The binder covers one face of a small, compact target: two helices that present a mix of polar, charged and greasy side chains, the exposed edge of a strand beside them, and the loops around both, including the chain's N-terminal end. The target is the plasmid maintenance system killer protein from Bacteria, and the binder is an antibody Fv made of VH and VL.

Everything here about structure or binding strength comes from computational models; none of it has been observed in an experiment.

Target sequence: MVARIKPQHRSKIYRLLDGLSAAETLKDLDIPGWNLHRLKGKPIRYALKVQKNWRVTFAWKDGEAHEVDYEDYH

Starting design, VH then VL: VH: EVQLVESGGGLVQPGRSLTLSCGASGFTFSTAPMHWVRQAPGKGLEWVSGIEGRIRLTGYADSVKGRFIISRDNAKNSLYLHMRSLTAEDTALYYCAKRPSRLGGGGRALAYWGQGTLVTVSS VL: QSVLTQPPSVSAAPGQKVAISCSGSTSNIGYDGVSWYQQFPGTAPKLLLYDNNKRPSGIPDRFSGSKSGTSATLGITGLQTGDEAVYFCSTPDDNVVGILFGGGTKLTVL

The predicted pose of the binder on its target:
């Protein structure tokens, strides 16, 4: 489920996860530098930018983030 | 006052299953990230598993991945550790612990601990 | 290297000071904060310090911490016989929610 976290990404990942925990709506995650966007395909998922092609990805259900993952997205 | 009370430990044979419980009070459980940490007799501390409060995220130590499942029941203010395929290496005192919700700025600090429940895996 | 190395034991006389080291790597202490725990025999660990040098409420200022590079240090001044315990360092693990602990250091006050 959770890929091994690159050490240089850990600080940014912590900030993104803290944001996911605090958010009440998806709009709360529309923060400069995070590049919130919907991923193509189904089921509907969203991504926040870590660095380069690395993303934190998640589903948004009932005001909460679900199925949170850390992916090298191309 | 925060209270964490573990239960469900005991003597079990290798290969068997056991479920540990942790009853929580004195804080809003539903949003609190929770952890299991174990300590083999006379040994150090080993992180076992963690579960986030607001987001659906869990983690496991490599030594237990695939055998243990952490879960929570927010309606009962309870944390669980479902353990399968137990071996002698799982013999330890199992602590339930609570950390602050924030991950940054020391969010992995385990500020509150229960007194532990002993699991002994022996023939 | 997912190991935090602590000396197995340290000792000092009452009233003296002691430093307990915790050595890690660039993949853990080099990037993340360090926490310290105190454990008396037969009791649960107690948080002493977090984020390298911050004390929770109720921890006296004779407990202090520092971090340099891939190493951290717990400092205790004005040693008391009641400080005799095992001390553990910890830091985040490569797993996103994981915690890595050092092996512990037994402090003897004599």
């Amino acid at each position: 489920m959770v890929a091994r976290i690159k050490p240089q990404h850990r600080s940014k990942i912590y900030r993104l996860l803290d944001g996911l925990s605090a958010a009440e709506t998806l709009k709360d995650l529309d923060i400069p530098g995070w590049n919130l966007h919907r991923l193509k395909g189904k089921p509907i998922r969203y991504a926040l930018k870590v660095q380069k092609n690395w993303r934190v990805t998640f589903a948004w259900k009932d005001g909460e983030a679900h199925e949170v993952d850390y992916e090298d997205y191309h | 006052e925060v209270q964490l009370v573990e239960s469900g430990g005991g003597l079990v044979q290798p290969g068997r299953s056991l479920t540990l419980s942790c009853g929580a009070s004195g804080f809003t459980f539903s949003t609190a990230p929770m952890h299991w940490v174990r300590q083999a007799p006379g040994k150090g501390l080993e992180w076992v598993s963690g579960i986030e409060g607001r987001i659906r995220l869990t983690g496991y130590a490599d030594s237990v991945k695939g055998r243990f499942i952490i879960s929570r029941d927010n309606a009962k203010n309870s944390l669980y550790l479902h353990m399968r395929s137990l071996t002698a290496e799982d013999t330890a005192l199992y602590y339930c612990a609570k950390r602050p919700s924030r991950l940054g700025g020391g969010g992995r600090a385990l500020a509150y601990w229960g007194q532990g429940t002993l699991v002994t895996v022996s023939s | 290297q997912s190991v935090l190395t602590q000396p197995p034991s340290v000792s000092a006389a009452p009233g003296q000071k002691v430093a307990i080291s915790c050595s890690g790597s660039t993949s853990n202490i080099g990037y993340d904060g360090v926490s310290w725990y105190q454990q008396f025999p037969g009791t649960a660990p107690k948080l002493l310090l977090y984020d390298n040098n911050k004390r929770p409420s109720g921890i006296p200022d004779r407990f202090s911490g520092s971090k340099s590079g891939t190493s951290a240090t717990l400092g205790i001044t004005g040693l008391q016989t009641g400080d005799e315990a095992v001390y553990f360092c910890s830091t985040p693990d490569d797993n996103v929610v994981g915690i890595l602990f050092g092996g512990g250091t037994k402090l003897t006050v004599l």

Residues are numbered sequentially along each chain. In the starting design, the second heavy loop (CDR-H2) lies over the target's Leu20 to Ala23 and the strand at Ala65 and His66. The third heavy loop (CDR-H3) meets Tyr14, Leu17 and Asp18. The first and third light loops (CDR-L1 and CDR-L3) cover the N-terminal stretch and Arg10. This design is the first parent, and a mutant replaces it only when it is predicted to bind better.

The first mutant carries arginine 56 to proline in VH. The interaction between the target and this variant is predicted to suffer. In the parent, Arg56 in CDR-H2 pairs backbone to backbone with the target's Ala65 and lies against His66. The model finds no reliable placement for the mutant, so no new contacts can be read. Proline's short, uncharged side chain probably cannot replace arginine's reach. The parent stays.

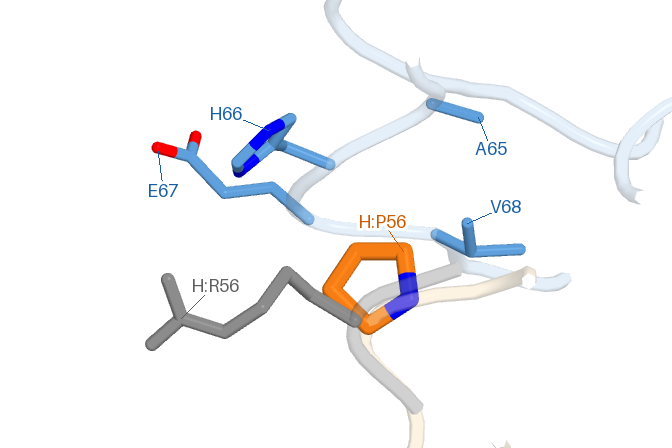
VH arginine 56 to proline laid onto the parent's pose, with the old side chain gray, the new one orange, and the target's Ala65, His66, Glu67 and Val68 blue. Throughout, dashed lines are the polar contacts of just the one model drawn; the text follows the consensus of the predictions, so the two can differ.

The next mutant has arginine 102 to proline in VH. In terms of binding the target, the substitution presumably makes the binder on par with the parent, which is kept. Arg102 in CDR-H3 only grazes the target's Asp18, whereas Pro102 rests against it. Elsewhere, VH Glu52 and Gly53 gain hydrogen bonds to Ser21, while VH Leu103 leaves Tyr14 and Leu17. These gains and losses may offset each other.

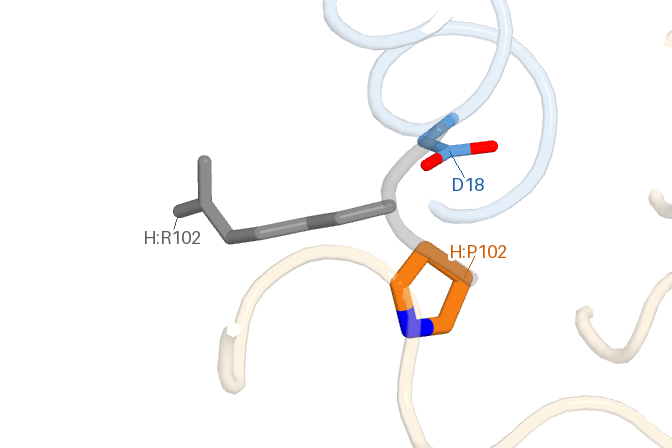
VH arginine 102 to proline, with the old binder laid onto the new pose, near the target's Asp18.

Three substitutions come together next: arginine 54 to valine in VH, with aspartate 94 to glutamate and valine 96 to tryptophan in VL. One would expect this variant to bind the target more weakly than the parent, which stays. Arg54 reaches the backbone of the target's Ser21 and Ala23, Asp94 pairs with Arg4, and Val96 sits on Val2 and Ile5. Valine cannot hydrogen-bond through its side chain as arginine does, which may contribute, but the three effects cannot be separated.

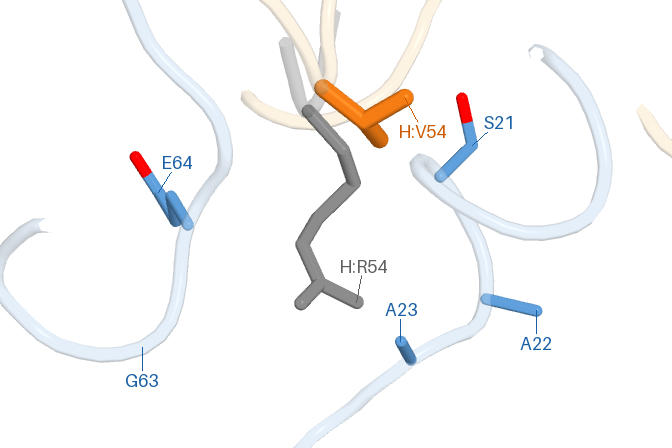
VH arginine 54 to valine laid onto the parent's pose, beside the target's Ser21, Ala22, Ala23, Gly63 and Glu64.

The following mutant changes only VL: serine 27 to valine, proline 92 to valine and aspartate 94 to alanine. Its interaction with the target is predicted to suffer, and the parent is retained. The parent's Ser27 backbone bonds to the target's Arg10, Pro92 lies at the margin of Arg10 and Tyr14, and Asp94 forms a salt bridge with Arg4. Alanine removes that charge, a plausible part of the loss, though the other two substitutions may share in it.

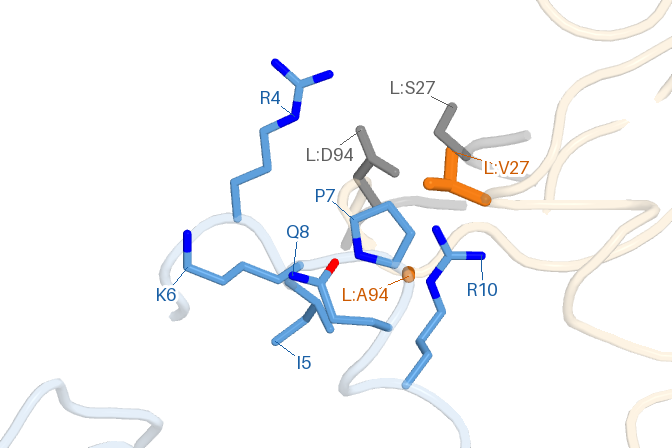
VL serine 27 to valine and aspartate 94 to alanine laid onto the parent's pose, near the target's Arg4, Ile5, Lys6, Pro7, Gln8 and Arg10.

Now aspartate 94 to tyrosine in VL is tried by itself. In terms of binding the target, it presumably leaves the binder on par with the parent, which remains in place. The binder settles differently on the target: the salt bridge with Arg4 is replaced by contacts of Tyr94 with Tyr14, Arg15 and Asp18, plus hydrogen bonds to Ser11 and Asp18. A large aromatic side chain that can also hydrogen-bond seems able to make up for the lost charge.

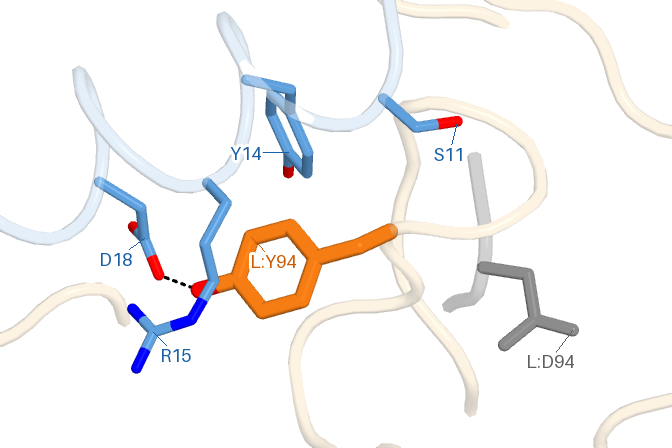
VL aspartate 94 to tyrosine, with the old binder laid onto the new pose, among the target's Ser11, Tyr14, Arg15 and Asp18.

The next mutant combines leucine 103 to isoleucine in VH with aspartate 94 to glutamate and valine 96 to isoleucine in VL. One would expect it to bind the target more weakly than the parent, so it is not carried forward. Leu103 covers the target's Tyr14 and Leu17, Asp94 pairs with Arg4, and Val96 touches Val2 and Ile5. All three substitutions keep the general character of the side chain, so the contacts do not explain the loss.

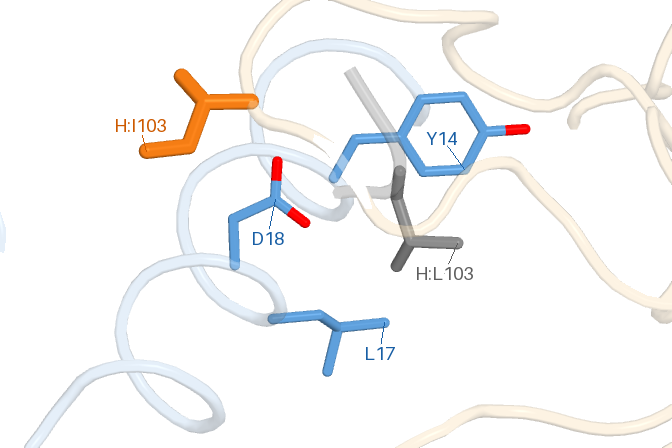
VH leucine 103 to isoleucine laid onto the parent's pose, by the target's Tyr14, Leu17 and Asp18.

Three VL substitutions follow: tyrosine 31 to phenylalanine, aspartate 32 to asparagine and aspartate 94 to threonine. The interaction between the target and this variant is predicted to suffer, and the parent stands. Tyr31 rests on the target's Pro7 and Gln8, while Asp32 and Asp94 form salt bridges with Arg10 and Arg4. Two negative charges facing arginines disappear at once, which probably hurts, though no single substitution can be blamed.

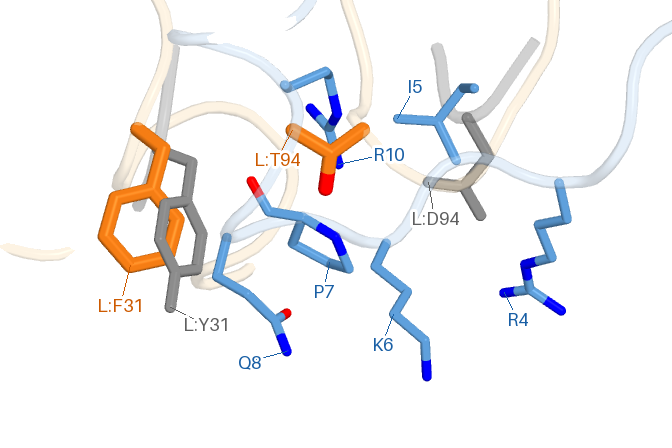
VL tyrosine 31 to phenylalanine and aspartate 94 to threonine laid onto the parent's pose, near the target's Arg4, Ile5, Lys6, Pro7, Gln8 and Arg10.

Position 102 of VH returns with arginine 102 to histidine. In terms of binding the target, this presumably makes the binder on par with the parent, which is kept. Both arginine and histidine only skim the target's Asp18. VL Asp93 gains a salt bridge with Arg4, without a visible benefit overall. A side chain with so little contact probably has little influence here.

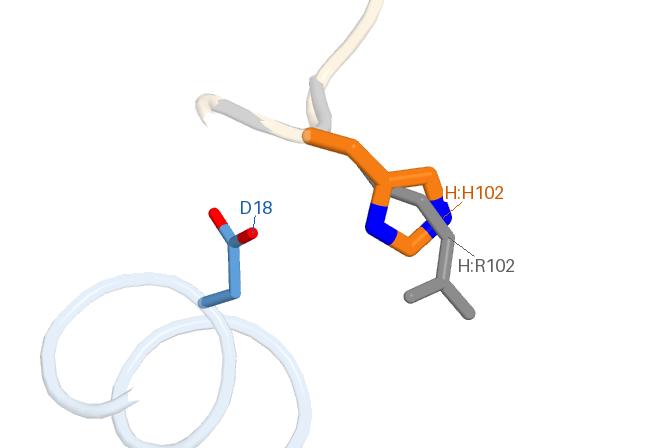
VH arginine 102 to histidine, near the target's Asp18.

The next mutant joins arginine 102 to lysine and leucine 103 to serine in VH with serine 27 to glycine in VL. One would expect it to bind the target more weakly than the parent, which stays. Leu103 is the residue with the most to lose: it covers the target's Tyr14 and Leu17, and serine is smaller and more polar. That is a likely contributor, but Ser27, whose backbone bonds to Arg10, changes too.

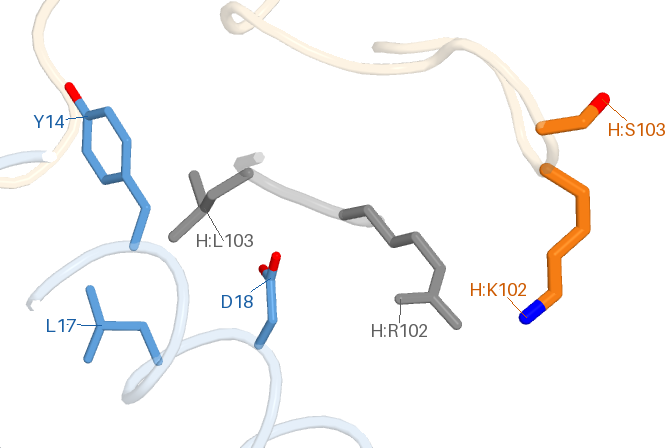
VH arginine 102 to lysine and leucine 103 to serine laid onto the parent's pose, by the target's Tyr14, Leu17 and Asp18.

In VH, leucine 57 to isoleucine is next. The interaction between the target and this variant is predicted to be unaffected, and the parent remains. Leu57, at the end of CDR-H2, lightly meets the target's Val2, Leu17 and Val68; Ile57 sits more firmly on Leu17 and Val68. The two side chains match in size and greasiness, which fits the even result.

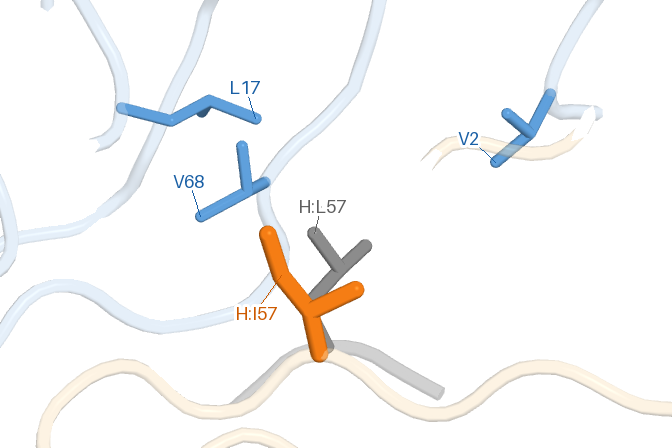
VH leucine 57 to isoleucine, against the target's Val2, Leu17 and Val68.

The following mutant has isoleucine 55 to valine in VH, with aspartate 93 to glycine and valine 97 to threonine in VL. In terms of binding the target, the trio presumably makes the binder far superior to the parent, and it becomes the new parent. Val55 keeps the contacts with the target's Leu20 and Ala65 and adds Ser21. Gly93 stays at the edge of Arg10 and Tyr14, and position 97 has no lasting contact before or after. Around them, VH Thr31 meets Ala22, and Glu52 and Gly53 bond to Ser21, while Leu103 gives up Tyr14 and Leu17. The contacts do not show which substitution matters most.

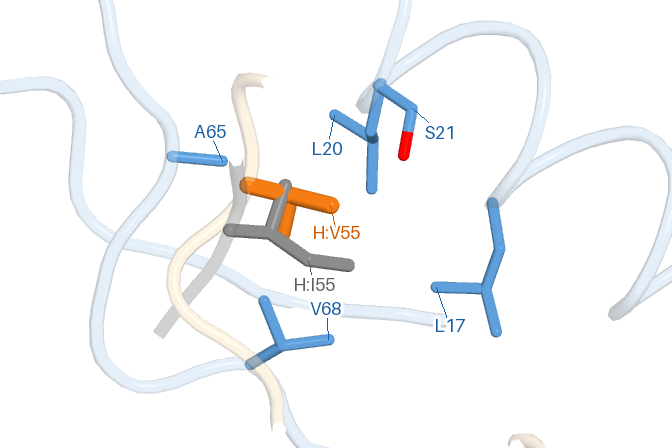
VH isoleucine 55 to valine, over the target's Leu17, Leu20, Ser21, Ala65 and Val68.

On this new parent, glycine 53 to leucine and arginine 56 to proline in VH are combined with tyrosine 31 to phenylalanine in VL. One would expect this variant to bind the target far more weakly than the parent, which is retained. Arg56 now also forms a salt bridge with the target's Glu64, and Gly53 bonds through its backbone to Ser21. Losing the positive charge opposite Glu64 probably costs a good deal, although the share of each substitution is unknown.

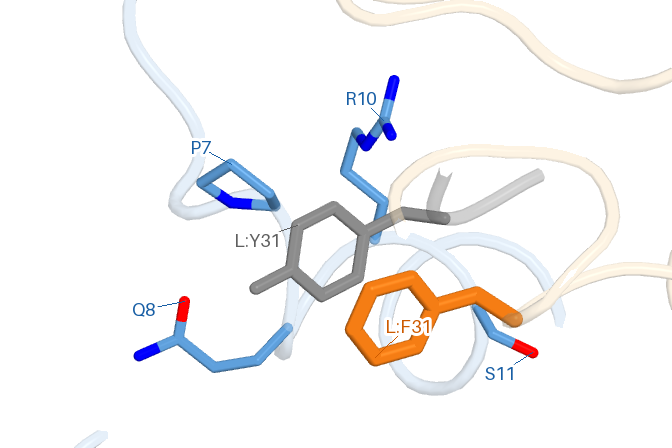
VL tyrosine 31 to phenylalanine, near the target's Pro7, Gln8, Arg10 and Ser11.

Next come threonine 31 to serine in VH and, in VL, aspartate 32 to asparagine and valine 96 to isoleucine. The interaction between the target and this variant is predicted to be unaffected, so the parent stays. Ser31 touches Ala22 more lightly than threonine does, Asn32 gives up the salt bridge with Arg10, and Ile96 still lies on Ile5 and Leu17. VL Asp94 takes up a salt bridge with Arg10, which may compensate for the charge lost at position 32.

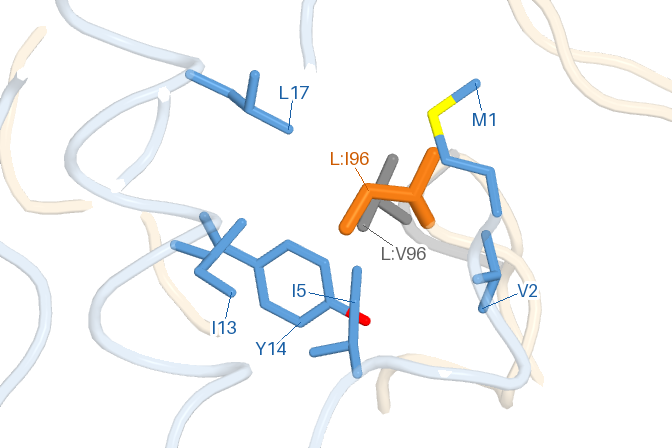
VL valine 96 to isoleucine, among the target's Met1, Val2, Ile5, Ile13, Tyr14 and Leu17.

Position 32 of VL is then changed alone, aspartate 32 to leucine. In terms of binding the target, the substitution presumably makes the binder superior to the parent, and it is carried forward as the new one. Asp32 holds a salt bridge with the target's Arg10; Leu32 trades it for broader contact with Arg10, Ser11 and Tyr14. A greasy side chain probably suits the ring of Tyr14 better than a charged one does.

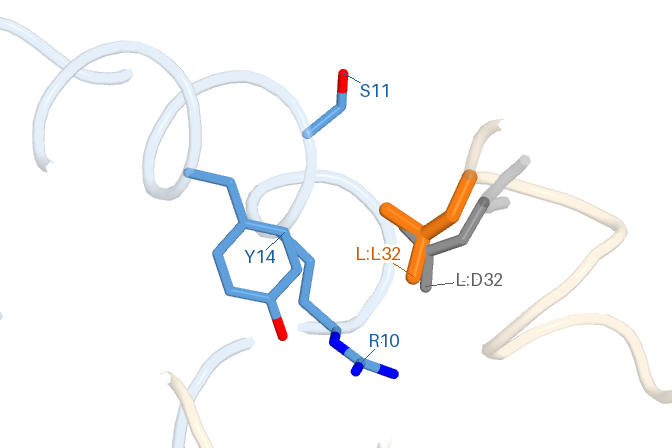
VL aspartate 32 to leucine, against the target's Arg10, Ser11 and Tyr14.

Three VH substitutions follow on this parent: glutamate 52 to tryptophan, arginine 56 to proline and arginine 102 to leucine. One would expect the variant to bind the target far more weakly than the parent, which stays. Trp52 lies on Ser21 and Leu102 keeps arginine's contact with Ala22, but Pro56 merely brushes Ala65 and His66. The salt bridge with Glu64 is gone, a likely part of the loss.

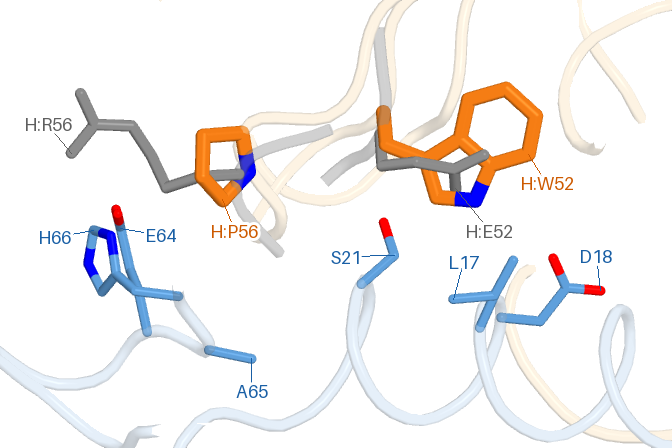
VH glutamate 52 to tryptophan and arginine 56 to proline, near the target's Leu17, Asp18, Ser21, Glu64, Ala65 and His66.

Glutamate 52 to tryptophan in VH is also tested alone. The interaction between the target and this variant is predicted to be unaffected, and the parent is kept. Glu52 bonds to Ser21 but sits near Asp18, which has the same charge. Trp52 loses that bond and instead covers Leu17, Asp18 and Ser21, and its larger surface may balance the account.

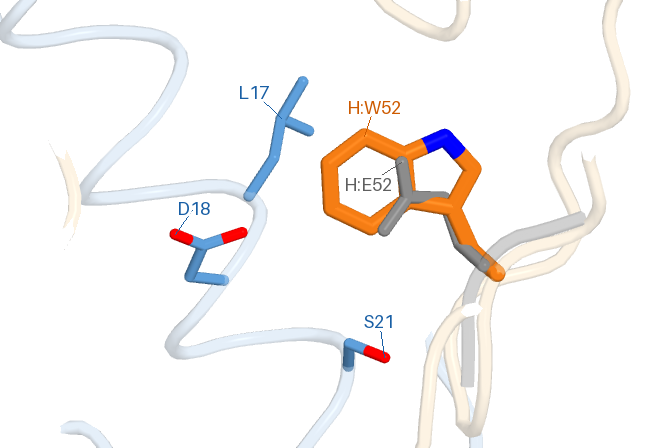
VH glutamate 52 to tryptophan, over the target's Leu17, Asp18 and Ser21.

Another mutant has proline 100 to leucine in VH. In terms of binding the target, it presumably makes the binder on par with the parent, which remains. Neither side chain has a lasting contact with the target, so a neutral result is unsurprising.

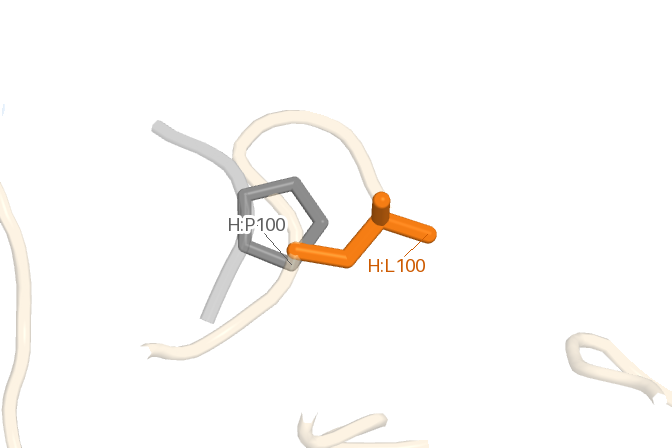
VH proline 100 to leucine, with no target residue close enough to be drawn.

The overall best is therefore the parent that gained leucine at VL position 32. It differs from the starting design by valine 55 in VH and by leucine 32, glycine 93 and threonine 97 in VL. It is predicted to bind far better than the start, with moderate confidence in the modelled interface.

Final design, VH then VL: VH: EVQLVESGGGLVQPGRSLTLSCGASGFTFSTAPMHWVRQAPGKGLEWVSGIEGRVRLTGYADSVKGRFIISRDNAKNSLYLHMRSLTAEDTALYYCAKRPSRLGGGGRALAYWGQGTLVTVSS VL: QSVLTQPPSVSAAPGQKVAISCSGSTSNIGYLGVSWYQQFPGTAPKLLLYDNNKRPSGIPDRFSGSKSGTSATLGITGLQTGDEAVYFCSTPGDNVTGILFGGGTKLTVL

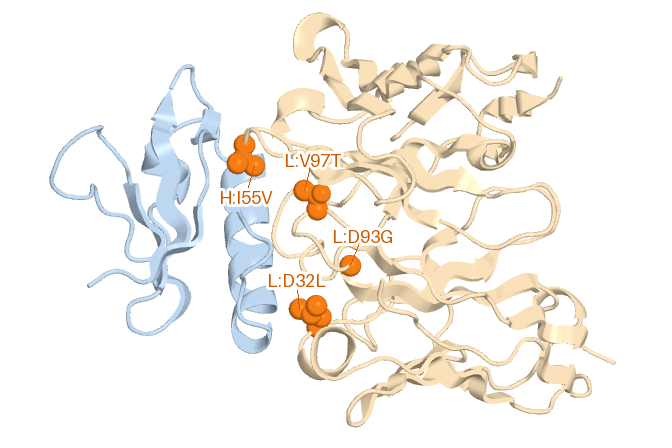
The whole final complex, target pale blue and binder pale orange, with the side chains that differ from the start as orange spheres.

What this target wants, as far as the predictions go, is a positive, hydrogen-bonding CDR-H2 beside a greasy light-chain patch. They most clearly favor keeping arginine at VH position 56, facing Glu64, Ala65 and His66: proline there is worse alone and appears in both of the far weaker mutants. Arginine 54 also makes many contacts, but its replacement was tried only in company. Position 55 suits a compact greasy side chain on Leu20 and Ala65; valine belongs to the far better trio, without proof that it drives the gain. Position 57 accepts leucine or isoleucine, and position 52 accepts glutamate or tryptophan.

In VL, the predictions favor leucine at position 32, against Arg10 and Tyr14. Position 96 sits among greasy residues, where valine is the safe choice; isoleucine and tryptophan were tried only in combinations, with mixed results for isoleucine. At position 94, tyrosine alone holds its own, while glutamate, alanine and threonine appear only in weaker combinations. Tyrosine 31 is best left alone, since phenylalanine occurs only in weaker mixtures. VH positions 100 and 102 offer little to gain from the single substitutions tried. The main thing to avoid is giving up the Arg56 contacts with the strand.